Nanobody designs against a DUF2147 domain-containing protein

The target was a DUF2147 domain-containing protein from Alphaproteobacteria.

Target sequence: MASILPLILAMAAADTAGQAHAGLTPFGRWQTPDRGGIVELYACGAALCGKIVGGANPVERDTKNKNPDLRNRLLMGLVFMTGFRGGPRAWSGGKIYRPADGGTYSGTIRLVGENRLTLTGCIVWPLCRTQNWQRIIPPRQ

Starting nanobody, numbered sequentially rather than by an antibody scheme: QVQLVESGGGLVQAGGSLRLSCAASGFTFNAGAMYWYRQAPGKEREWVAAINWSDGSTEYADSVKGRFTISRDNAKNTVYLQMNSLKPEDTAVYYCYVYLDRDYWGQGTQVTVSA

Here is the predicted structure of the unmutated complex.
Amino acid sequence: MASILPLILAMAAADTAGQAHAGLTPFGRWQTPDRGGIVELYACGAALCGKIVGGANPVERDTKNKNPDLRNRLLMGLVFMTGFRGGPRAWSGGKIYRPADGGTYSGTIRLVGENRLTLTGCIVWPLCRTQNWQRIIPPRQ
Amino acid sequence: QVQLVESGGGLVQAGGSLRLSCAASGFTFNAGAMYWYRQAPGKEREWVAAINWSDGSTEYADSVKGRFTISRDNAKNTVYLQMNSLKPEDTAVYYCYVYLDRDYWGQGTQVTVSA
Repeated sequence: MASILPLILAMAAADTAGQAHAGLTPFGRWQTPDRGGIVELYACGAALCGKIVGGANPVERDTKNKNPDLRNRLLMGLVFMTGFRGGPRAWSGGKIYRPADGGTYSGTIRLVGENRLTLTGCIVWPLCRTQNWQRIIPPRQ
Repeated sequence: QVQLVESGGGLVQAGGSLRLSCAASGFTFNAGAMYWYRQAPGKEREWVAAINWSDGSTEYADSVKGRFTISRDNAKNTVYLQMNSLKPEDTAVYYCYVYLDRDYWGQGTQVTVSA
């Protein structure tokens, strides 16, 4: 009585399962390990860029910048990631400014599953460090 | 509610041309960019072209520079991809894409370039 129905449902589910994950990207908001920071990854022309949109101290300034003229700028809203290209899941050729040391690094992003990414920053290969970021999922509306 | 619908794909001989359209609905283009991606069988989806909504600036993957042109018609809420001098390696499903509050993809349109 029910044996044909379970088989049909299994075949139908298999037919539709492959389309849900195509083309996920790192765009959106991410929790970083550095000082509880929140970063928004967004489209800047063909590139992916990143800006600081949250953190423990919203009035913190860029005090370790190697250029003294920039040290009084706010970190909130700072575009510190630029030039990442490719996608949808892996983006390369980027540059990362790190306020914690005032340095600039070459960057690569890779989306891992739906809700995690790796950010790799290098001074010069193979002097690289990798962070894991967790996606911030907005509340349902 | 947000929808992207591609059209204009088909079968064409090498050296030929096609014009793809991406009709968008359910959102207003205020900032950000629209993208074309493509995916050949057994390969990862790859970027082809982008157009920035604010200033209309365009960028292209190296493999298509000089052959493909992305453009827009704001009145029709539509983005186009003019593909000239097509090669067999351009064979793929072509997708339009936008990020708003999340990823939005069209259903894709097949482009097949025969030798």

Every structure and outcome here was a computed prediction, and none was measured in a lab.

The first design was p.Glu59Trp. In the binder's CDR2, Glu59 lay against target Ala46 and formed a salt bridge with target Arg85. As a result of the swap, predicted affinity fell sharply. No reliable pose emerged, plausibly because a bulky, neutral indole could not replace a carboxylate beside arginine.

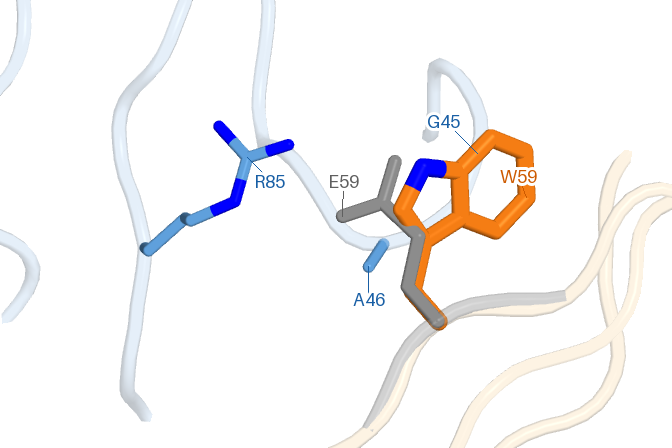
The p.Glu59Trp swap on the starting pose, with the old side chain gray, the new one orange, and target Gly45, Ala46 and Arg85 blue. The close-ups each come from a single predicted structure, whose polar contacts are dashed; the text follows the consensus of the predictions, so the two can differ.

Next came p.Asn52Ile/p.Asp103His. Binder Asn52 in CDR2 touched target Gly45, and binder Asp103 in CDR3 hydrogen-bonded to target Thr25. With both swaps applied, predicted binding went far down. The nanobody could not be placed with confidence, and either the branched isoleucine or the altered hydrogen-bonding group could have been responsible.

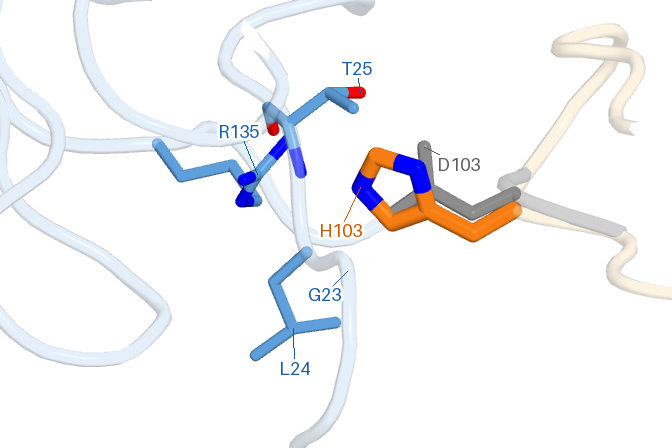
The p.Asp103His swap on the starting pose, near target Gly23, Leu24, Thr25 and Arg135.

The swap p.Asn52Thr changed only the asparagine facing target Gly45. In summary, it was a neutral change in predicted binding, and the starting design remained the incumbent. Threonine kept the Gly45 contact, while binder Asp103 gained packing against target Thr25 and binder Trp47 lost its contact with target Ala46. The asparagine's amide therefore seemed dispensable.

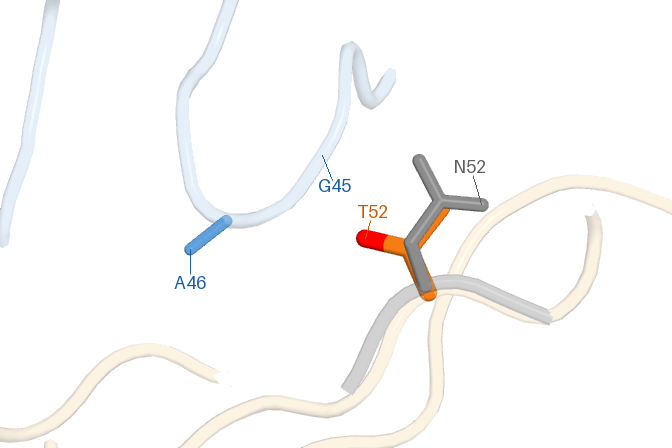
The p.Asn52Thr swap beside target Gly45 and Ala46.

The design p.Tyr35Glu/p.Asp103Glu altered two binder loops. Tyr35 in CDR1 rested on target Ala43 and Ala46 and hydrogen-bonded to the Gly45 backbone, while Asp103 bonded to target Thr25. As a result of the pair, modelled affinity decreased greatly, and the pose became uncertain. A charge among small nonpolar residues was a likely cost, though the longer acid at 103 may have contributed.

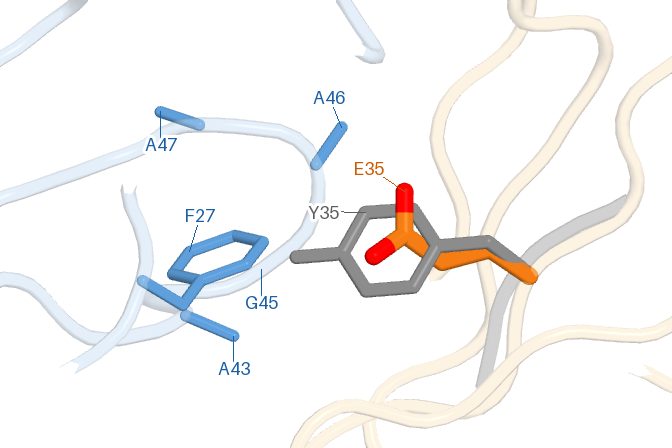
The p.Tyr35Glu swap on the starting pose, among target Phe27, Ala43, Gly45 and Ala46.

In p.Tyr35Leu/p.Glu59Trp, the binder gave up the ring on target Ala43 and Ala46 and the acid paired with target Arg85. When these swaps were applied, computed binding dropped steeply, with no dependable pose. Trp59 had done similar damage alone, so little could be learned about Leu35.

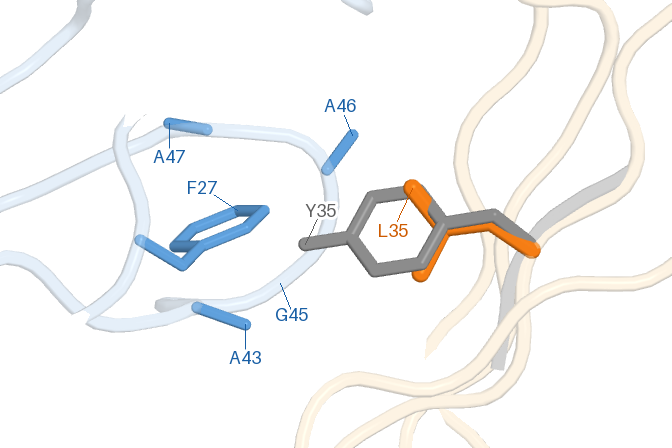
The p.Tyr35Leu swap on the starting pose, among target Phe27, Ala43, Gly45 and Ala46.

The pair p.Asn52Ile/p.Trp53Leu changed CDR2 neighbors, of which Asn52 met target Gly45 and Trp53 had no consistent partner. The prediction amounted to a large setback, and the binder's placement was unresolved. Both designs containing Ile52 had now fared badly while threonine was tolerated, suggesting limited room near Gly45, although isoleucine was never tried alone.

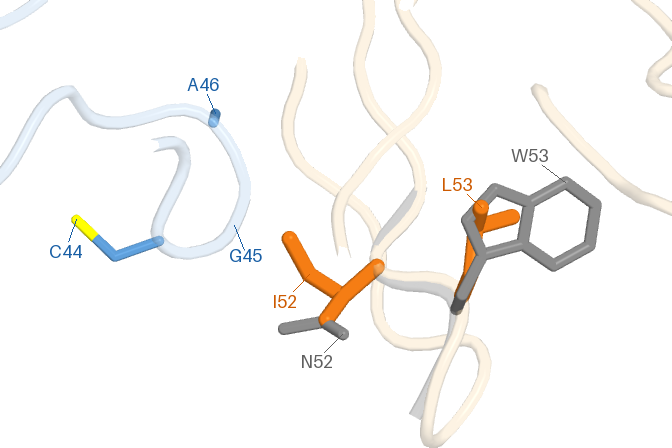
The p.Asn52Ile/p.Trp53Leu swaps on the starting pose, near target Cys44, Gly45 and Ala46.

With p.Glu59Leu, a side chain of similar size replaced the glutamate contacting target Ala46 and Arg85. As a result, expected affinity decreased markedly. Again there was no trustworthy pose. Since leucine and tryptophan each did harm alone, lost charge looked a better explanation than bulk.

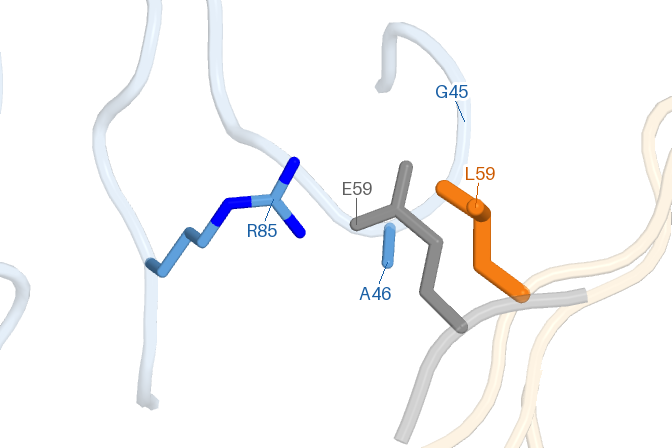
The p.Glu59Leu swap beside target Gly45, Ala46 and Arg85.

The design p.Glu59Val/p.Asp103Leu put hydrophobic residues in place of the binder acids that engaged target Arg85 and Thr25. With the two applied, predicted binding went down, though less drastically than with the single swaps at 59. Losing the salt bridge probably hurt, but without a reliable pose the milder decline went unexplained.

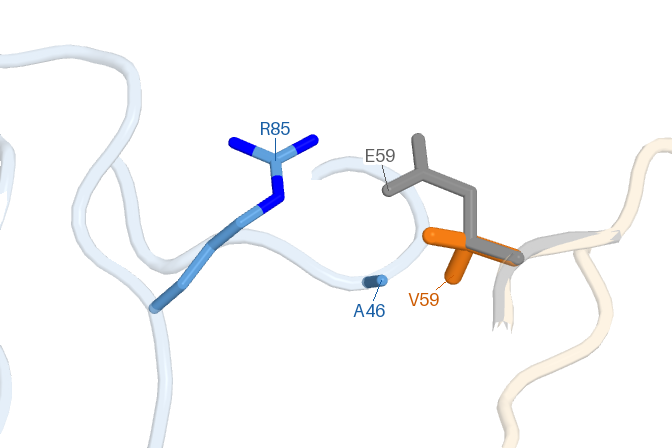
The p.Glu59Val swap on the starting pose, beside target Ala46 and Arg85.

In p.Tyr35Phe/p.Thr58Lys, the binder tyrosine that touched target Ala43, Gly45 and Ala46 lost its hydroxyl, and a CDR2 threonine with no stable target contact became lysine. Overall, this was a predicted improvement, and it became the incumbent. Phe35 still leaned on Ala46 but lacked the Ala43 contact and the Gly45 hydrogen bond, while Lys58 found no lasting partner. The hydroxyl was apparently unnecessary, but the contacts did not explain the gain, and neither swap could be credited alone.

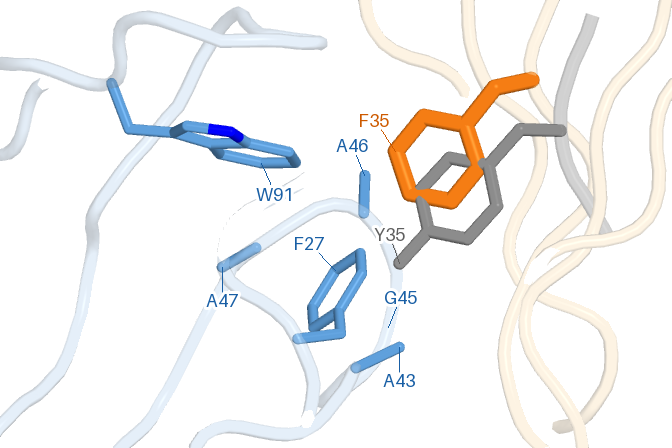
The p.Tyr35Phe swap among target Phe27, Ala43, Gly45, Ala46 and Trp91.

On that background, p.Gly32Arg/p.Trp53Leu changed a CDR1 and a CDR2 residue, neither in regular contact with the target. As a result of these swaps, predicted affinity decreased. The new side chains did not engage the target either, so any cause was presumably indirect, such as a change in loop shape.

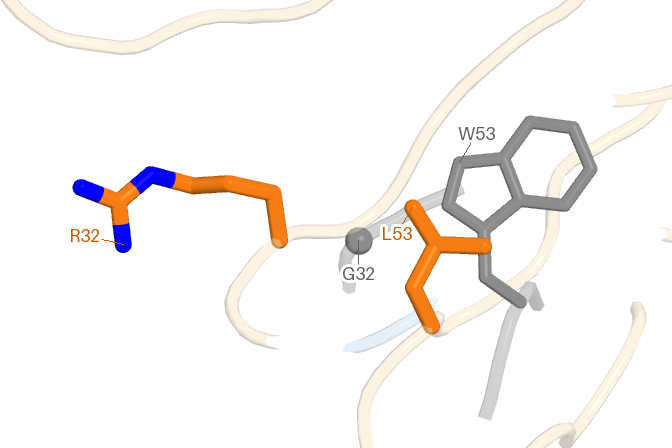
The p.Gly32Arg/p.Trp53Leu swaps, with no target residue near enough to draw.

The design p.Asn52Gly/p.Leu100Ala trimmed two binder residues, the asparagine against target Gly45 and a CDR3 leucine without a persistent contact. Once both were applied, modelled binding went up substantially, and both were carried into the new incumbent. The pose shifted, leaving Gly52 just grazing target Gly45 and Ala46. Binder Trp47 gained packing against target Arg85, and binder Ser57 gained a hydrogen bond to the backbone of target Ala46, which binder Phe35 no longer touched. Removing the side chain at 52 may have let CDR2 settle differently, consistent with neutral threonine and the poor isoleucine designs, but the share due to Ala100 was unknown.

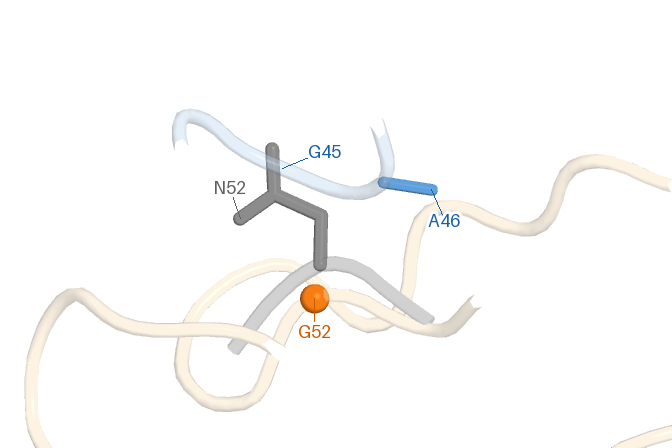
The p.Asn52Gly swap beside target Gly45 and Ala46, with the old binder laid onto the new pose.

Then came p.Asp55Asn/p.Glu59Ser in CDR2, where Asp55 only brushed target Gly45 and Glu59 lay against target Ala46 and Arg85. In sum, it was a major predicted setback, with no convincing pose. This fit the earlier losses on replacing Glu59, although a second negative charge was removed at the same time.

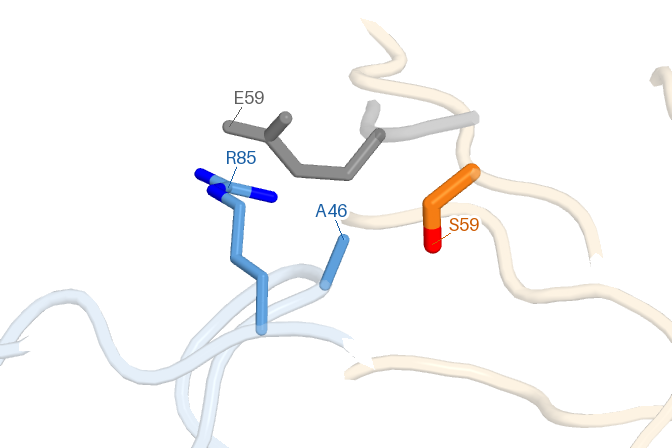
The p.Glu59Ser swap beside target Ala46 and Arg85.

The swap p.Tyr99Leu replaced a CDR3 ring that sat on target Phe27 and Gly28. As a result, computed affinity fell heavily. No pose could be trusted, and leucine probably lacked the broad, flat face suited to covering a phenylalanine and the backbone of a glycine.

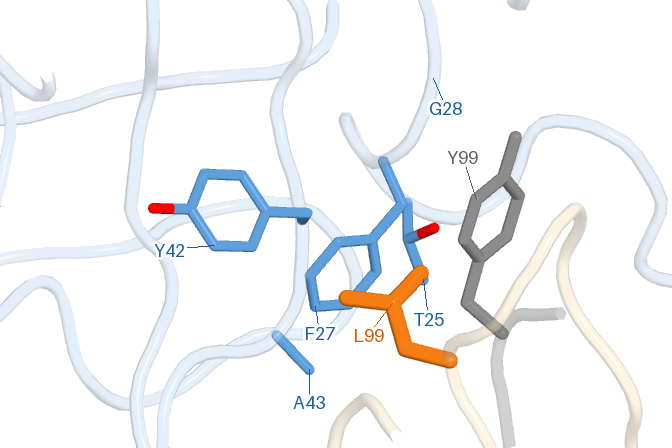
The p.Tyr99Leu swap on the incumbent's pose, near target Thr25, Phe27 and Gly28.

The design p.Ala33Thr/p.Ala50Val enlarged two binder alanines. Ala33 in CDR1 skimmed target Ala43 and Gly45, and Ala50 in CDR2 met target Ala46. With these applied, predicted binding went far down. Thr33 packed against Ala43 and hydrogen-bonded to the Gly45 backbone, and Val50 kept the Ala46 contact, but the pose moved and binder Trp47 lost target Arg85. One or both branched side chains may have wedged the binder out of a better fit, despite the added local contacts.

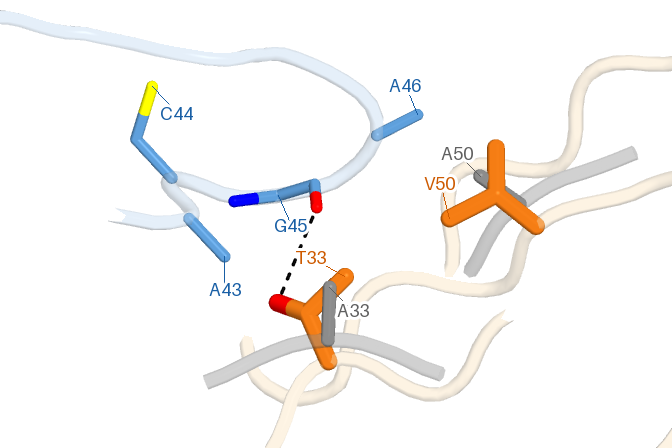
The p.Ala33Thr/p.Ala50Val swaps beside target Ala43, Cys44, Gly45 and Ala46.

Next, p.Phe35Asn replaced the binder ring that by then nestled against target Phe27, Ala43 and Trp91. The predicted verdict was a severe setback. The complex had no well-defined arrangement, likely because a small polar amide covered this hydrophobic patch poorly.

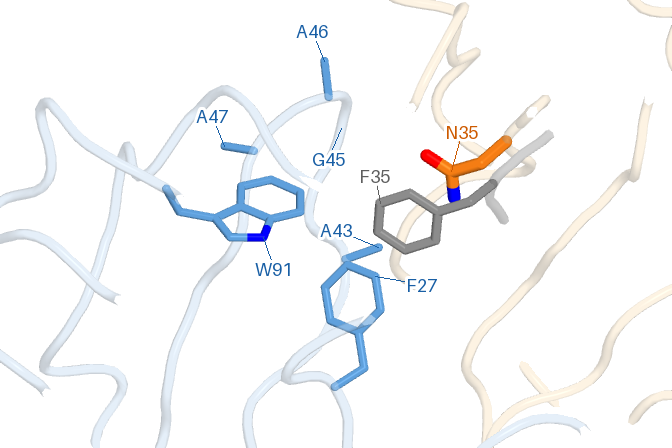
The p.Phe35Asn swap among target Phe27, Ala43 and Trp91.

In p.Asp103Ser, serine replaced the CDR3 acid that hydrogen-bonded to target Thr25 and the backbone of target Gly23. As a result of the swap, predicted affinity increased, and this design became the incumbent. The pose shifted, and Ser103 made only glancing contact with Thr25. The contacts alone did not account for the gain; perhaps the aspartate's hydrogen bonds had not repaid the cost of stripping water from its charge.

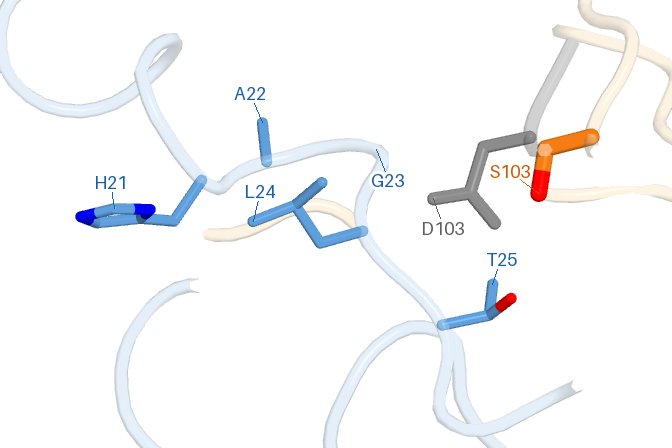
The p.Asp103Ser swap near target Gly23, Leu24 and Thr25.

The swap p.Tyr97Ile removed a CDR3 tyrosine that hydrogen-bonded to target Thr25 and pressed against both it and Phe27. When it was applied, expected binding dropped sharply, and no credible pose remained. Isoleucine offered neither ring nor hydroxyl, and either loss could have mattered.

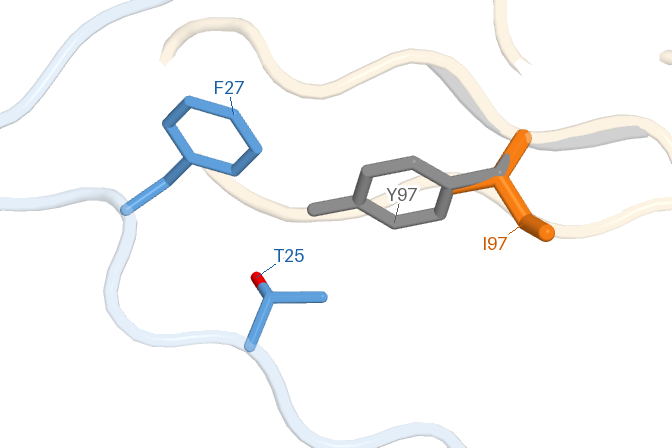
The p.Tyr97Ile swap on the incumbent's pose, beside target Thr25 and Phe27.

With p.Phe35Ala, the binder ring against target Phe27, Ala43 and Trp91 was cut back to a methyl group. In summary, this was a large setback for predicted binding, and the pose was left in doubt. Together with the asparagine result, it suggested that the position needed bulk as well as nonpolar character.

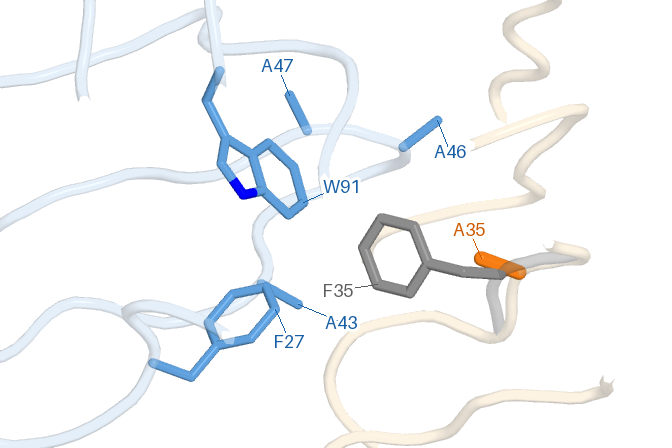
The p.Phe35Ala swap on the incumbent's pose, among target Phe27, Ala43 and Trp91.

The best design overall carried p.Tyr35Phe/p.Asn52Gly/p.Thr58Lys/p.Leu100Ala/p.Asp103Ser. It was predicted to bind far better than the start, with a confidently modelled interface.

Final sequence: QVQLVESGGGLVQAGGSLRLSCAASGFTFNAGAMFWYRQAPGKEREWVAAIGWSDGSKEYADSVKGRFTISRDNAKNTVYLQMNSLKPEDTAVYYCYVYADRSYWGQGTQVTVSA

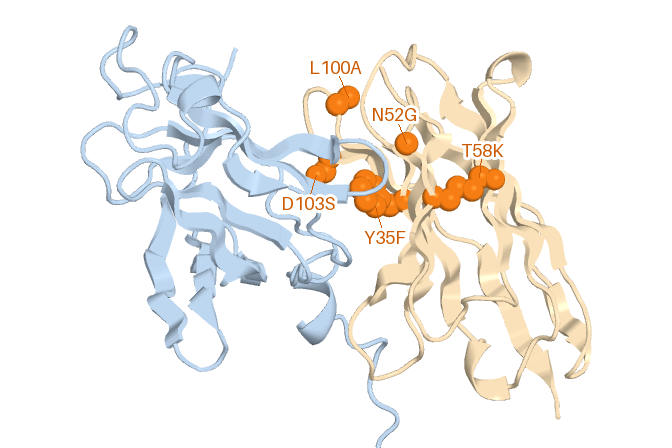
The whole final complex, with the target pale blue, the binder pale orange and the side chains that differ from the start as orange spheres.

The predictions favored a binder with aromatic residues around target Phe27. All three of binder Phe35, Tyr97 and Tyr99 touched it, with Phe35 also covering target Ala43 and Trp91, and Tyr97 hydrogen-bonding to target Thr25. They also favored glutamate at binder position 59, salt-bridged to target Arg85. The binder's framework supplied much of the remaining interface: Tyr37, Arg45, Trp47 and Trp105 together covered the target loop from Arg85 to Pro88 and made hydrogen bonds to the backbone of target Gly23, Gly86 and Gly87. Those residues and binder Ser57, which bonded to the target's Ala46 backbone, were never swapped, so their importance rested on contacts alone.

Elsewhere the predictions favored small binder residues, namely Ala33, Ala50 and Gly52 facing target Ala43 to Ala46, and serine rather than aspartate at 103. Of the retained swaps, only Ser103 was shown to help on its own, since Phe35 arrived with Lys58 and Gly52 with Ala100. The changes to avoid, by these predictions, were removing the rings around target Phe27, neutralizing binder Glu59 and adding bulk opposite target Gly45 and Ala46. Hydrogen bonds alone were a poor guide, as two improved designs gave some up and a design that added one fared far worse.